User: The target is a bacterial PD(D/E)XK endonuclease domain-containing protein.

Target sequence: MRSIGQRGELLVAERLIAHGWGVAHPLSDTARFDLLTVKGDRLLRVQVKSTQKQHSYKDSRPHYQFQLAHGLSSKKRYDPHDVDFFICCALDTQKFWVIPYGAIRSLTLKIYNGKTGKIHAYREAWHLLECDKE

Starting nanobody, numbered sequentially: QVQLVESGGGLVQAGGSLRLSCAASRSDIVLAWMGWYRQAPGKQRELVADIYGFDNTKYADSVKGRFTIARDNAKNTAYLQMNSLKPEDTAVYYCNAKPYGILGKDLWGQGTQVTVSS

In silico complex, binder last:
């Protein structure tokens, strides 16, 4: 059975290809990114984060939640030299958020329904990958 | 092309303050680094300060405690607050920025003169 992470990587790769990007997968299991994506002279390291459904506690609004950290026992921020973008994928609704590393403020990202909040700017923001158009 | 536009330079007496600004010409570019270098007459260009993302800062030893770098990512703008200026801070100050990615080329401004008189 494919993991949620593997399914997310495949979906993100398809969306990147649909937007005209080449995609490569590291062969080594020591790589600190999930995908390399390339278009022209842009070569970007992408970390994919996936979830299958919204979180729901009895006292809070439903939201998608993504862990933007690595490590099993001690969660750590990714090194800025290892990751250029996070692409977060909600598998149940096939929603995507394209987020530059520098926009991340916490290790846990919560995304609520609706159009409010700063995270909305990154919804389907594939254009951010092409930030220096020639 | 994306251009970096500096402002805020000028002439100031020792002990004074200046605030430099650097804005990218387009808001649709996403920059990993923004920062400042300076070059005094007869000297090599040196790093003054840079900022990665919104809070990962680095300063030259000669300016620590006196200069503060910040950025407003929504405006693609970096700021350098220069306090307690000394004559040895006199230089042309260059804005520098780097987009995300492995192969991205640095962007450079044209420079702004800062002159500190005693």
């Amino acid at each position: 059975m494919r993991s949620i992470g593997q399914r997310g990587e495949l979906l993100v790769a398809e969306r990147l290809i649909a937007h005209g990007w080449g995609v490569a997968h590291p062969l080594s299991d020591t790589a600190r990114f999930d995908l390399l994506t390339v278009k022209g002279d842009r070569l970007l390291r992408v970390q994919v984060k996936s979830t299958q459904k919204q979180h729901s506690y009895k006292d809070s609004r439903p939201h998608y939640q993504f862990q933007l950290a690595h490590g099993l026992s001690s969660k750590k921020r990714y090194d800025p030299h290892d990751v250029d973008f996070f692409i977060c994928c909600a598998l149940d609704t096939q929603k995507f958020w394209v987020i530059p590393y520098g926009a991340i403020r916490s290790l846990t990202l919560k995304i609520y329904n609706g159009k409010t909040g700063k995270i909305h700017a990154y919804r389907e923001a594939w254009h951010l990958l092409e930030c220096d158009k020639e | 092309q994306v251009q970096l536009v500096e402002s805020g330079g000028g002439l100031v007496q020792a002990g004074g303050s200046l605030r430099l600004s650097c804005a990218a010409s387009r808001s649709d570019i996403v920059l990993a680094w923004m920062g400042w270098y300076r070059q005094a007459p007869g000297k090599q260009r040196e790093l003054v300060a840079d900022i990665y993302g919104f809070d990962n800062t680095k300063y030259a030893d000669s300016v620590k405690g006196r200069f503060t770098i910040a950025r407003d990512n929504a405006k693609n703008t970096a700021y350098l607050q220069m306090n307690s200026l000394k004559p040895e801070d006199t230089a042309v100050y260059y804005c520098n920025a780097k987009p995300y990615g492995i192969l991205g080329k640095d962007l450079w401004g044209q420079g702004t003169q800062v002159t500190v008189s005693s």

Reply: All structures and binding effects here are computed estimates, and only experiments could confirm them.

User: How would I29V with W33T change the interaction with the target?

Reply: It is predicted to strengthen it, so this becomes the working design. In CDR1, I29 rests against the target's C131 and D132, while V29 only grazes C131. W33 brushes the target's H81, and T33 has no lasting contact. Trimming bulk may help the loop settle, but the contacts don't explain the gain or single out either swap.

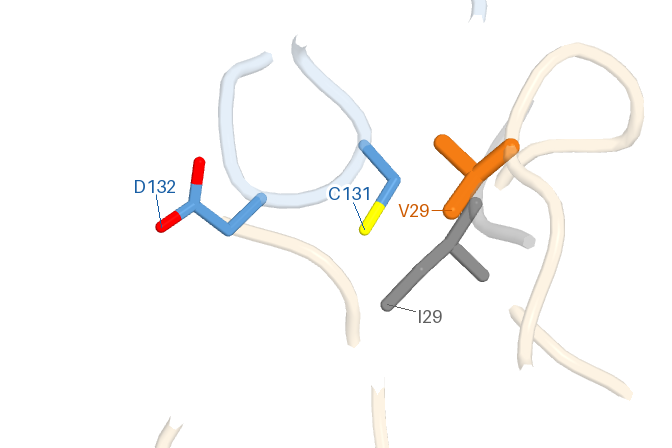
I29V near the target's C131 and D132, with the old side chain gray, the new one orange and target residues blue. Dashes in these pictures mark polar contacts in a single prediction; the description keeps to bonds found in a majority of the models.

User: So if I introduce F54K and P99I, does binding go down?

Reply: Yes, predicted binding drops sharply, with no reliable pose. F54 in CDR2 lies against the target's R105, where lysine would bring like charges together. P99 in CDR3 hardly reaches the target's R42, but its rigid ring may shape the loop. Either swap could be responsible.

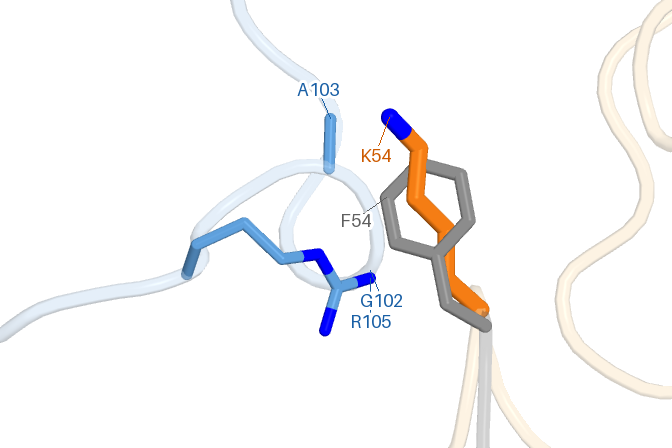
F54K beside the target's G102, A103 and R105.

User: Is the G53S variant a weaker or stronger partner for the target?

Reply: Weaker, the prediction suggests. G53 in CDR2 just skims the target's G102, and serine presses against it. More contact need not help: this spot may lack room for a side chain, or need glycine's backbone freedom.

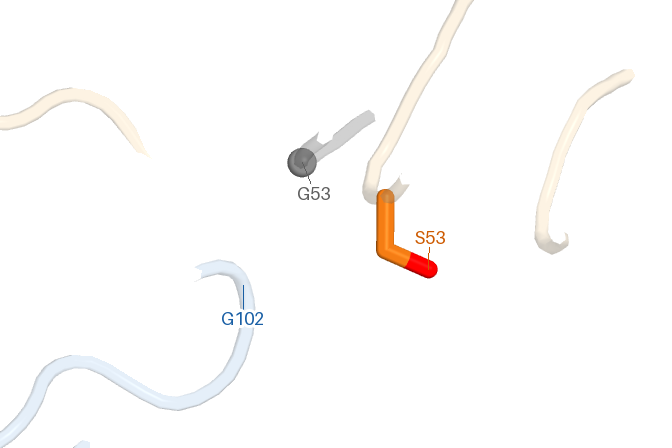
G53S next to the target's G102.

User: How would R26I with G101T affect the interaction?

Reply: It is expected to weaken it greatly, leaving no dependable pose. R26 in CDR1 hydrogen-bonds to the backbone of the target's K133, which isoleucine's side chain cannot do. G101 in CDR3 bonds through its backbone to the target's D84, and a branched threonine may crowd that approach. The two effects can't be separated here.

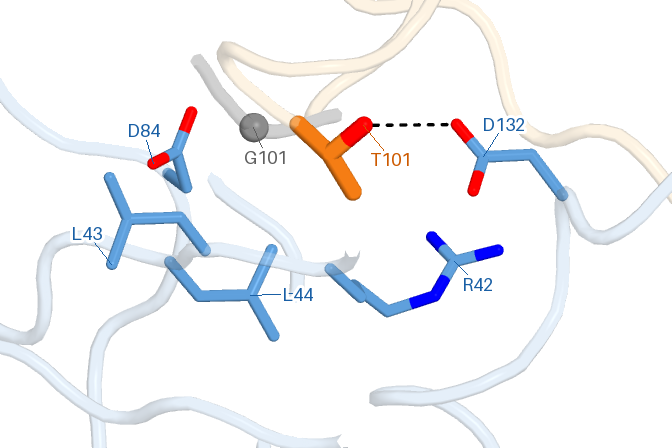
G101T among the target's R42, L43, L44 and D84.

User: If I introduce N56D, does binding go down?

Reply: No, predicted binding goes up, and the working design takes on D56. N56 in CDR2 has no stable partner, whereas aspartate forms a salt bridge with the target's R77. That charge pairing probably anchors the loop. Nearby, the binder's F54 gains contact with the target's R77 and I104, and the binder's Y52 trades the target's Y101 for H81.

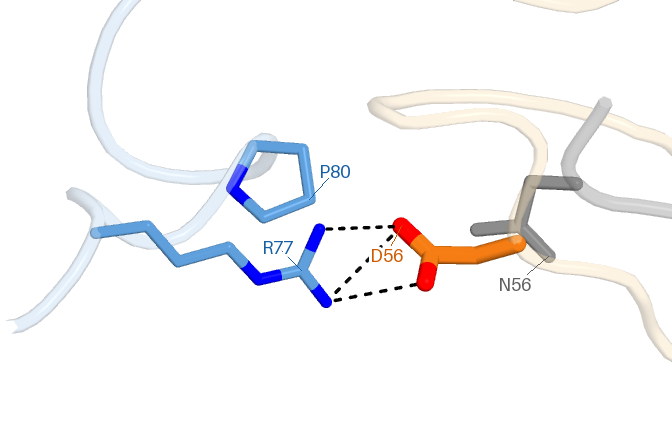
N56D with the target's R77 and P80.

User: Is the F54P variant a weaker or stronger partner?

Reply: Weaker, according to the prediction. F54 now sits against the target's R77, Y101 and I104, while proline reaches only G102. A broad aromatic face seems to suit this patch better than a small ring that also constrains the backbone.

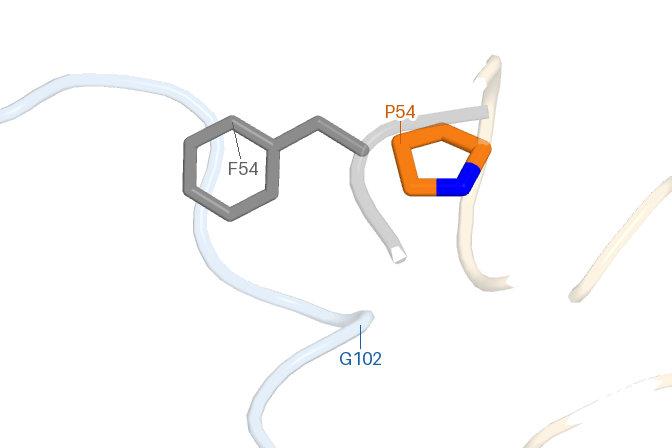
F54P near the target's G102, with the old binder laid onto the new pose.

User: How would Y100L change the interaction?

Reply: It would weaken it substantially, as modelled. The binder's Y100 in CDR3 nestles against the target's D84, F85 and P100, and hydrogen-bonds to R42 through its own backbone and to the backbone of G102. Leucine keeps the packing but loses both bonds. Hydrophobic bulk alone appears insufficient, and tyrosine's reach and hydroxyl probably matter.

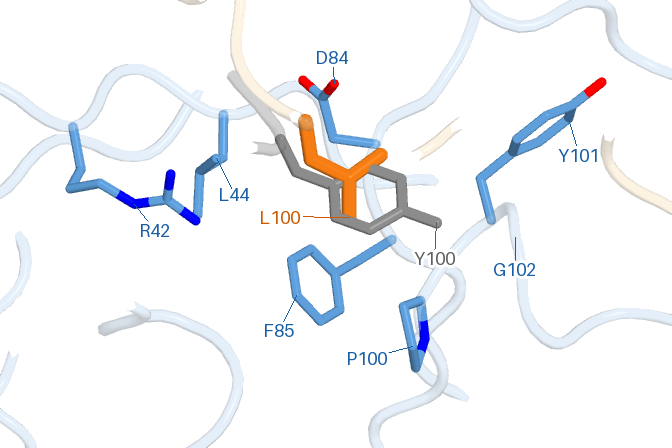
Y100L among the target's R42, D84, F85, P100 and G102.

User: So with G53F and D56W, does binding go down?

Reply: Yes, it falls steeply in the prediction, and no convincing pose emerges. The binder's G53 lies just off the target's P80, Y101, G102 and R105, where phenylalanine probably cannot fit, given that even serine does poorly. Tryptophan also removes the charge that pairs the binder's D56 with the target's R77. Both may contribute.

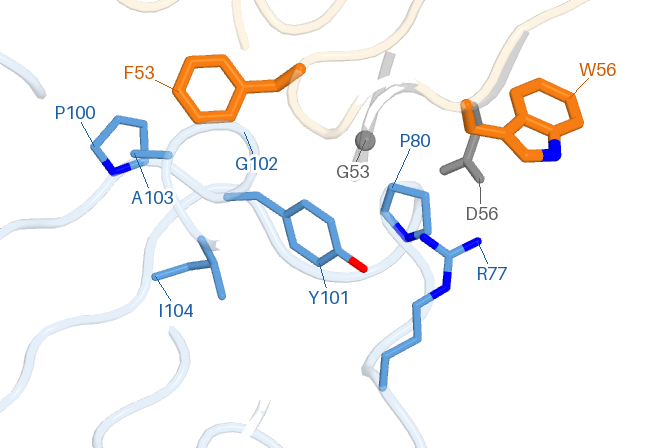
G53F and D56W near the target's R77, P80, Y101 and G102, with the variant laid onto the earlier design's pose.

User: Is the R26K variant a weaker or stronger partner?

Reply: Apparently neither: predicted binding is about the same, so R26 stays. In the working design, this arginine only grazes the target's K133, while lysine forms a salt bridge with the target's D132. A charge pair near the end of the target chain may be too exposed or mobile to add much.

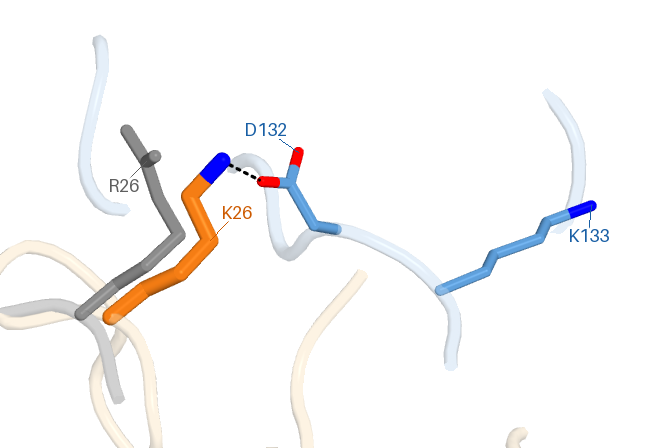
R26K beside the target's D132 and K133.

User: How would Y100R with L103K change the interaction?

Reply: It is predicted to weaken it severely, with no trustworthy pose. The binder's Y100 packs against the target's D84, F85 and P100, and the binder's L103 leans on the target's L43. Both swaps put flexible, charged side chains against partly nonpolar surface. That is plausibly costly, though their separate shares are unknown.

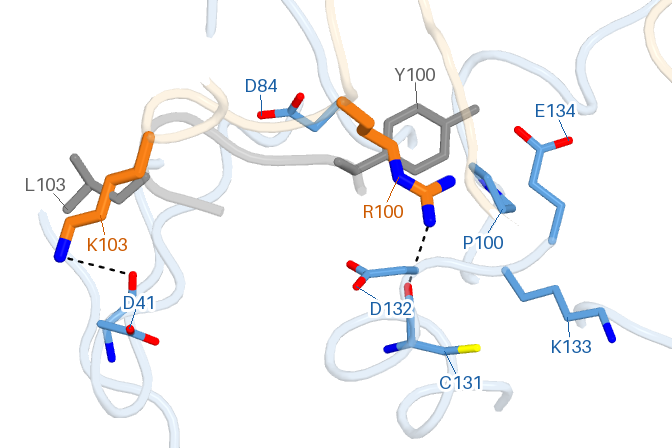
Y100R and L103K with the target's D41, D84, P100 and D132.

User: If I introduce Y52L and D56E, does binding go down?

Reply: Yes, the modelled drop is large. Y52 in CDR2 covers the target's P80 and H81, but leucine keeps only P80. E56 still touches the target's R77 without forming the salt bridge, so the same charge on a longer side chain may be poorly placed. The binder's Y100 also loses its bond to the target's R42. Neither swap can be blamed alone.

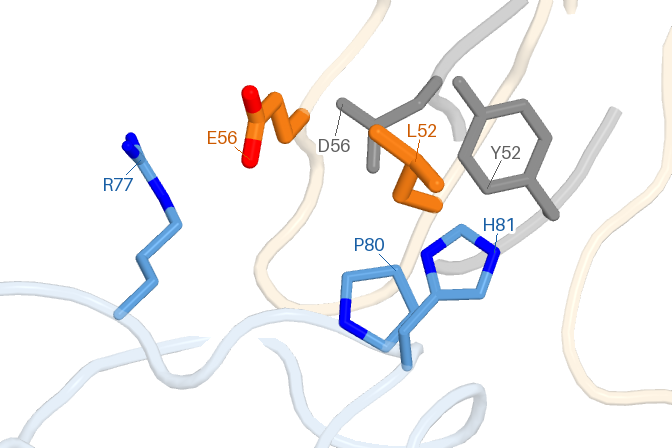
Y52L and D56E facing the target's R77, P80 and H81.

User: Is the variant with V30H and F54Y a weaker or stronger partner?

Reply: Stronger, by the prediction, and both swaps join the working design. H30 in CDR1 keeps valine's contacts with the target's P100 and L128 and extends to Y122. Y54 keeps the target's R77 and Y101, exchanging I104 for G102 and R105. Wider coverage by histidine and a more polar ring among the arginines could each help.

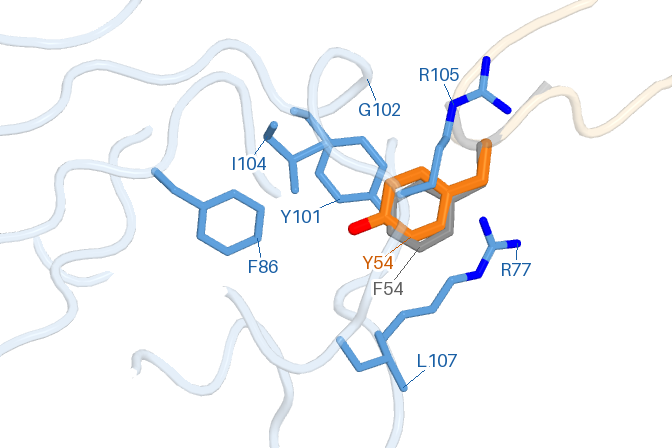
F54Y among the target's R77, Y101, G102, I104 and R105.

User: How would G101S change the interaction?

Reply: It is expected to weaken it drastically, and no reliable pose remains. The binder's G101 makes its backbone hydrogen bond to the target's D84. Since even a lone serine is disruptive, the loop probably needs glycine's small size or unusual backbone angles. That could also account for the earlier G101T variant.

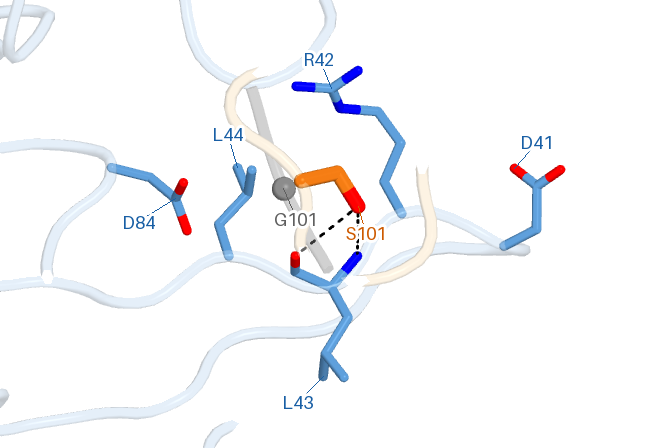
G101S near the target's D41, R42, L43 and D84.

User: So if I introduce Y54F and K98R, does binding go down?

Reply: Yes, predicted binding drops a long way. Compared with Y54, F54 leaves the target's G102 and R105, spreads onto residues including L68, Y78 and L107, and pairs backbones with I104. In CDR3, K98 has no steady partner, while R98 bonds to the backbone of the target's P80. However, the binder's Y100 loses its bond to the target's R42, and the binder's L103 leaves the target's L43. The new contacts seem to come at the expense of CDR3's hold.

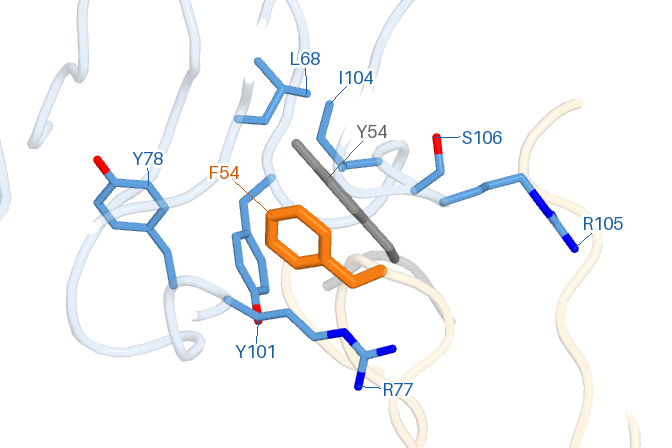
Y54F with the target's L68, R77, Y78 and I104, the old binder laid onto the new pose.

User: Is K98R alone a weaker or stronger partner?

Reply: Much weaker, in the prediction. Neither lysine nor arginine holds a steady target contact here. The binder's Y54 loses the target's G102, whose backbone now bonds to the binder's N73. These shifts hardly explain so large a loss, but K98R could by itself account for the previous result.

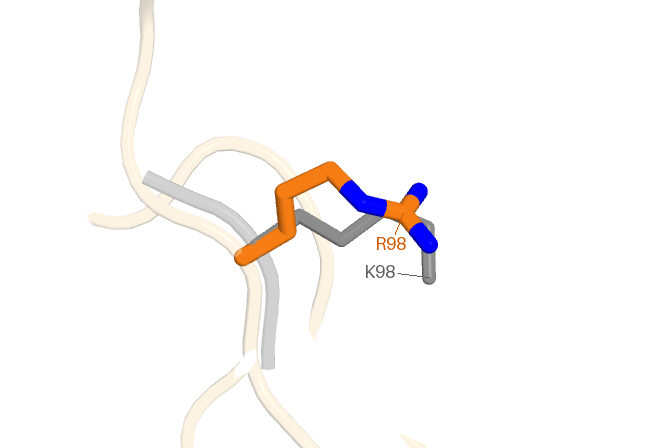
K98R, with no target residue close enough to be drawn.

User: How would L31F with Y54F change the interaction?

Reply: It is predicted to weaken it. L31 in CDR1 has no regular partner, and F31 only brushes the target's G102. F54 again shifts toward the target's L68, Y78 and L107, while the binder's Y52 loses the target's H81 and the binder's Y100 loses its bond to the target's R42. Both Y54F variants show this rearrangement, hinting that tyrosine helps hold the pose, though neither isolates the swap.

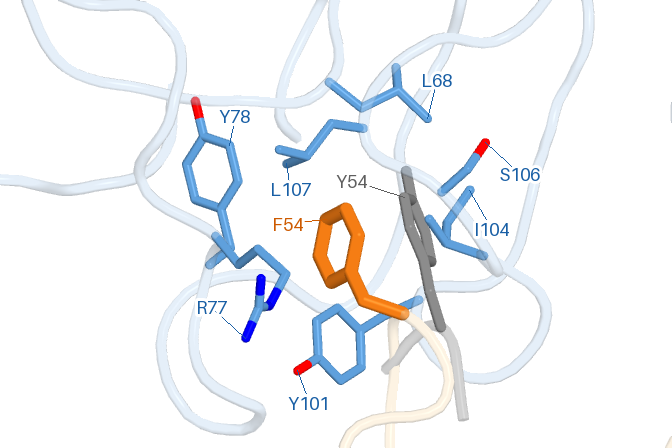
Y54F near the target's L68, R77, Y78 and L107, with the old binder laid onto the new pose.

User: If I introduce G101N and I102V, does binding go down?

Reply: Yes, computed binding drops heavily. N101 bonds to the backbone of the target's D41 and L43 but gives up glycine's bond to D84. V102, like I102, pairs backbones with the target's L43 and packs against L43 and R45. Elsewhere, the binder's Y54 loses the target's R77 and Y101. Given the G101S result, replacing glycine is the likelier cause.

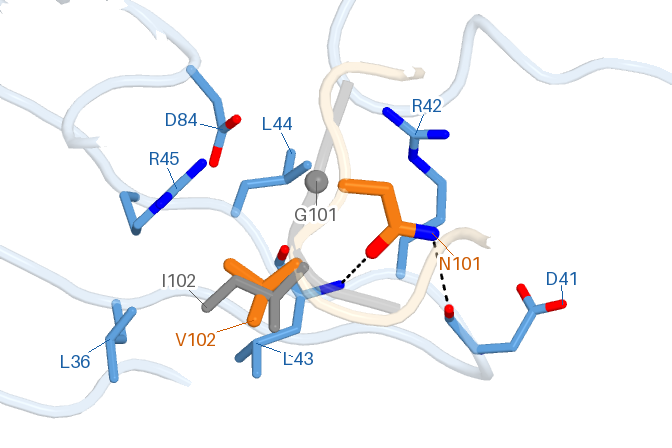
G101N and I102V along the target's D41, R42, L43, R45 and D84.

User: Which design is best overall, and what does this target want from a binder?

Reply: The best carries I29V, V30H, W33T, F54Y and N56D. It is predicted to bind far better than the start, with moderate confidence in its interface.

Final sequence: QVQLVESGGGLVQAGGSLRLSCAASRSDVHLATMGWYRQAPGKQRELVADIYGYDDTKYADSVKGRFTIARDNAKNTAYLQMNSLKPEDTAVYYCNAKPYGILGKDLWGQGTQVTVSS

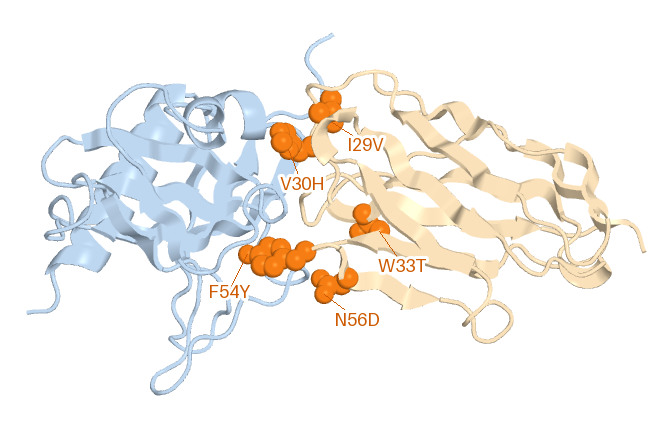
The whole final complex, with the target pale blue, the binder pale orange and side chains that differ from the start as orange spheres.

In CDR3, the predictions favor tyrosine at 100 for both packing and hydrogen bonding, and glycine at 101 against the target's D84. The binder's nonpolar I102 and L103 lie on the target's L43 strand, though neither is swapped alone.

In CDR2, they favor aromatic rings at 52 and 54 with glycine between them, and aspartate at 56 for the target's R77. The binder's D55, never swapped, forms another salt bridge with the target's R105. In CDR1, the favored design has histidine at 30, reaching the target's P100, Y122 and L128, and smaller residues at 29 and 33, all introduced in paired swaps.

The predictions argue against giving the binder side chains at 53 or 101, proline at 54, leucine at 100 or arginine at 98. Extra contacts tend not to pay when existing anchors are lost.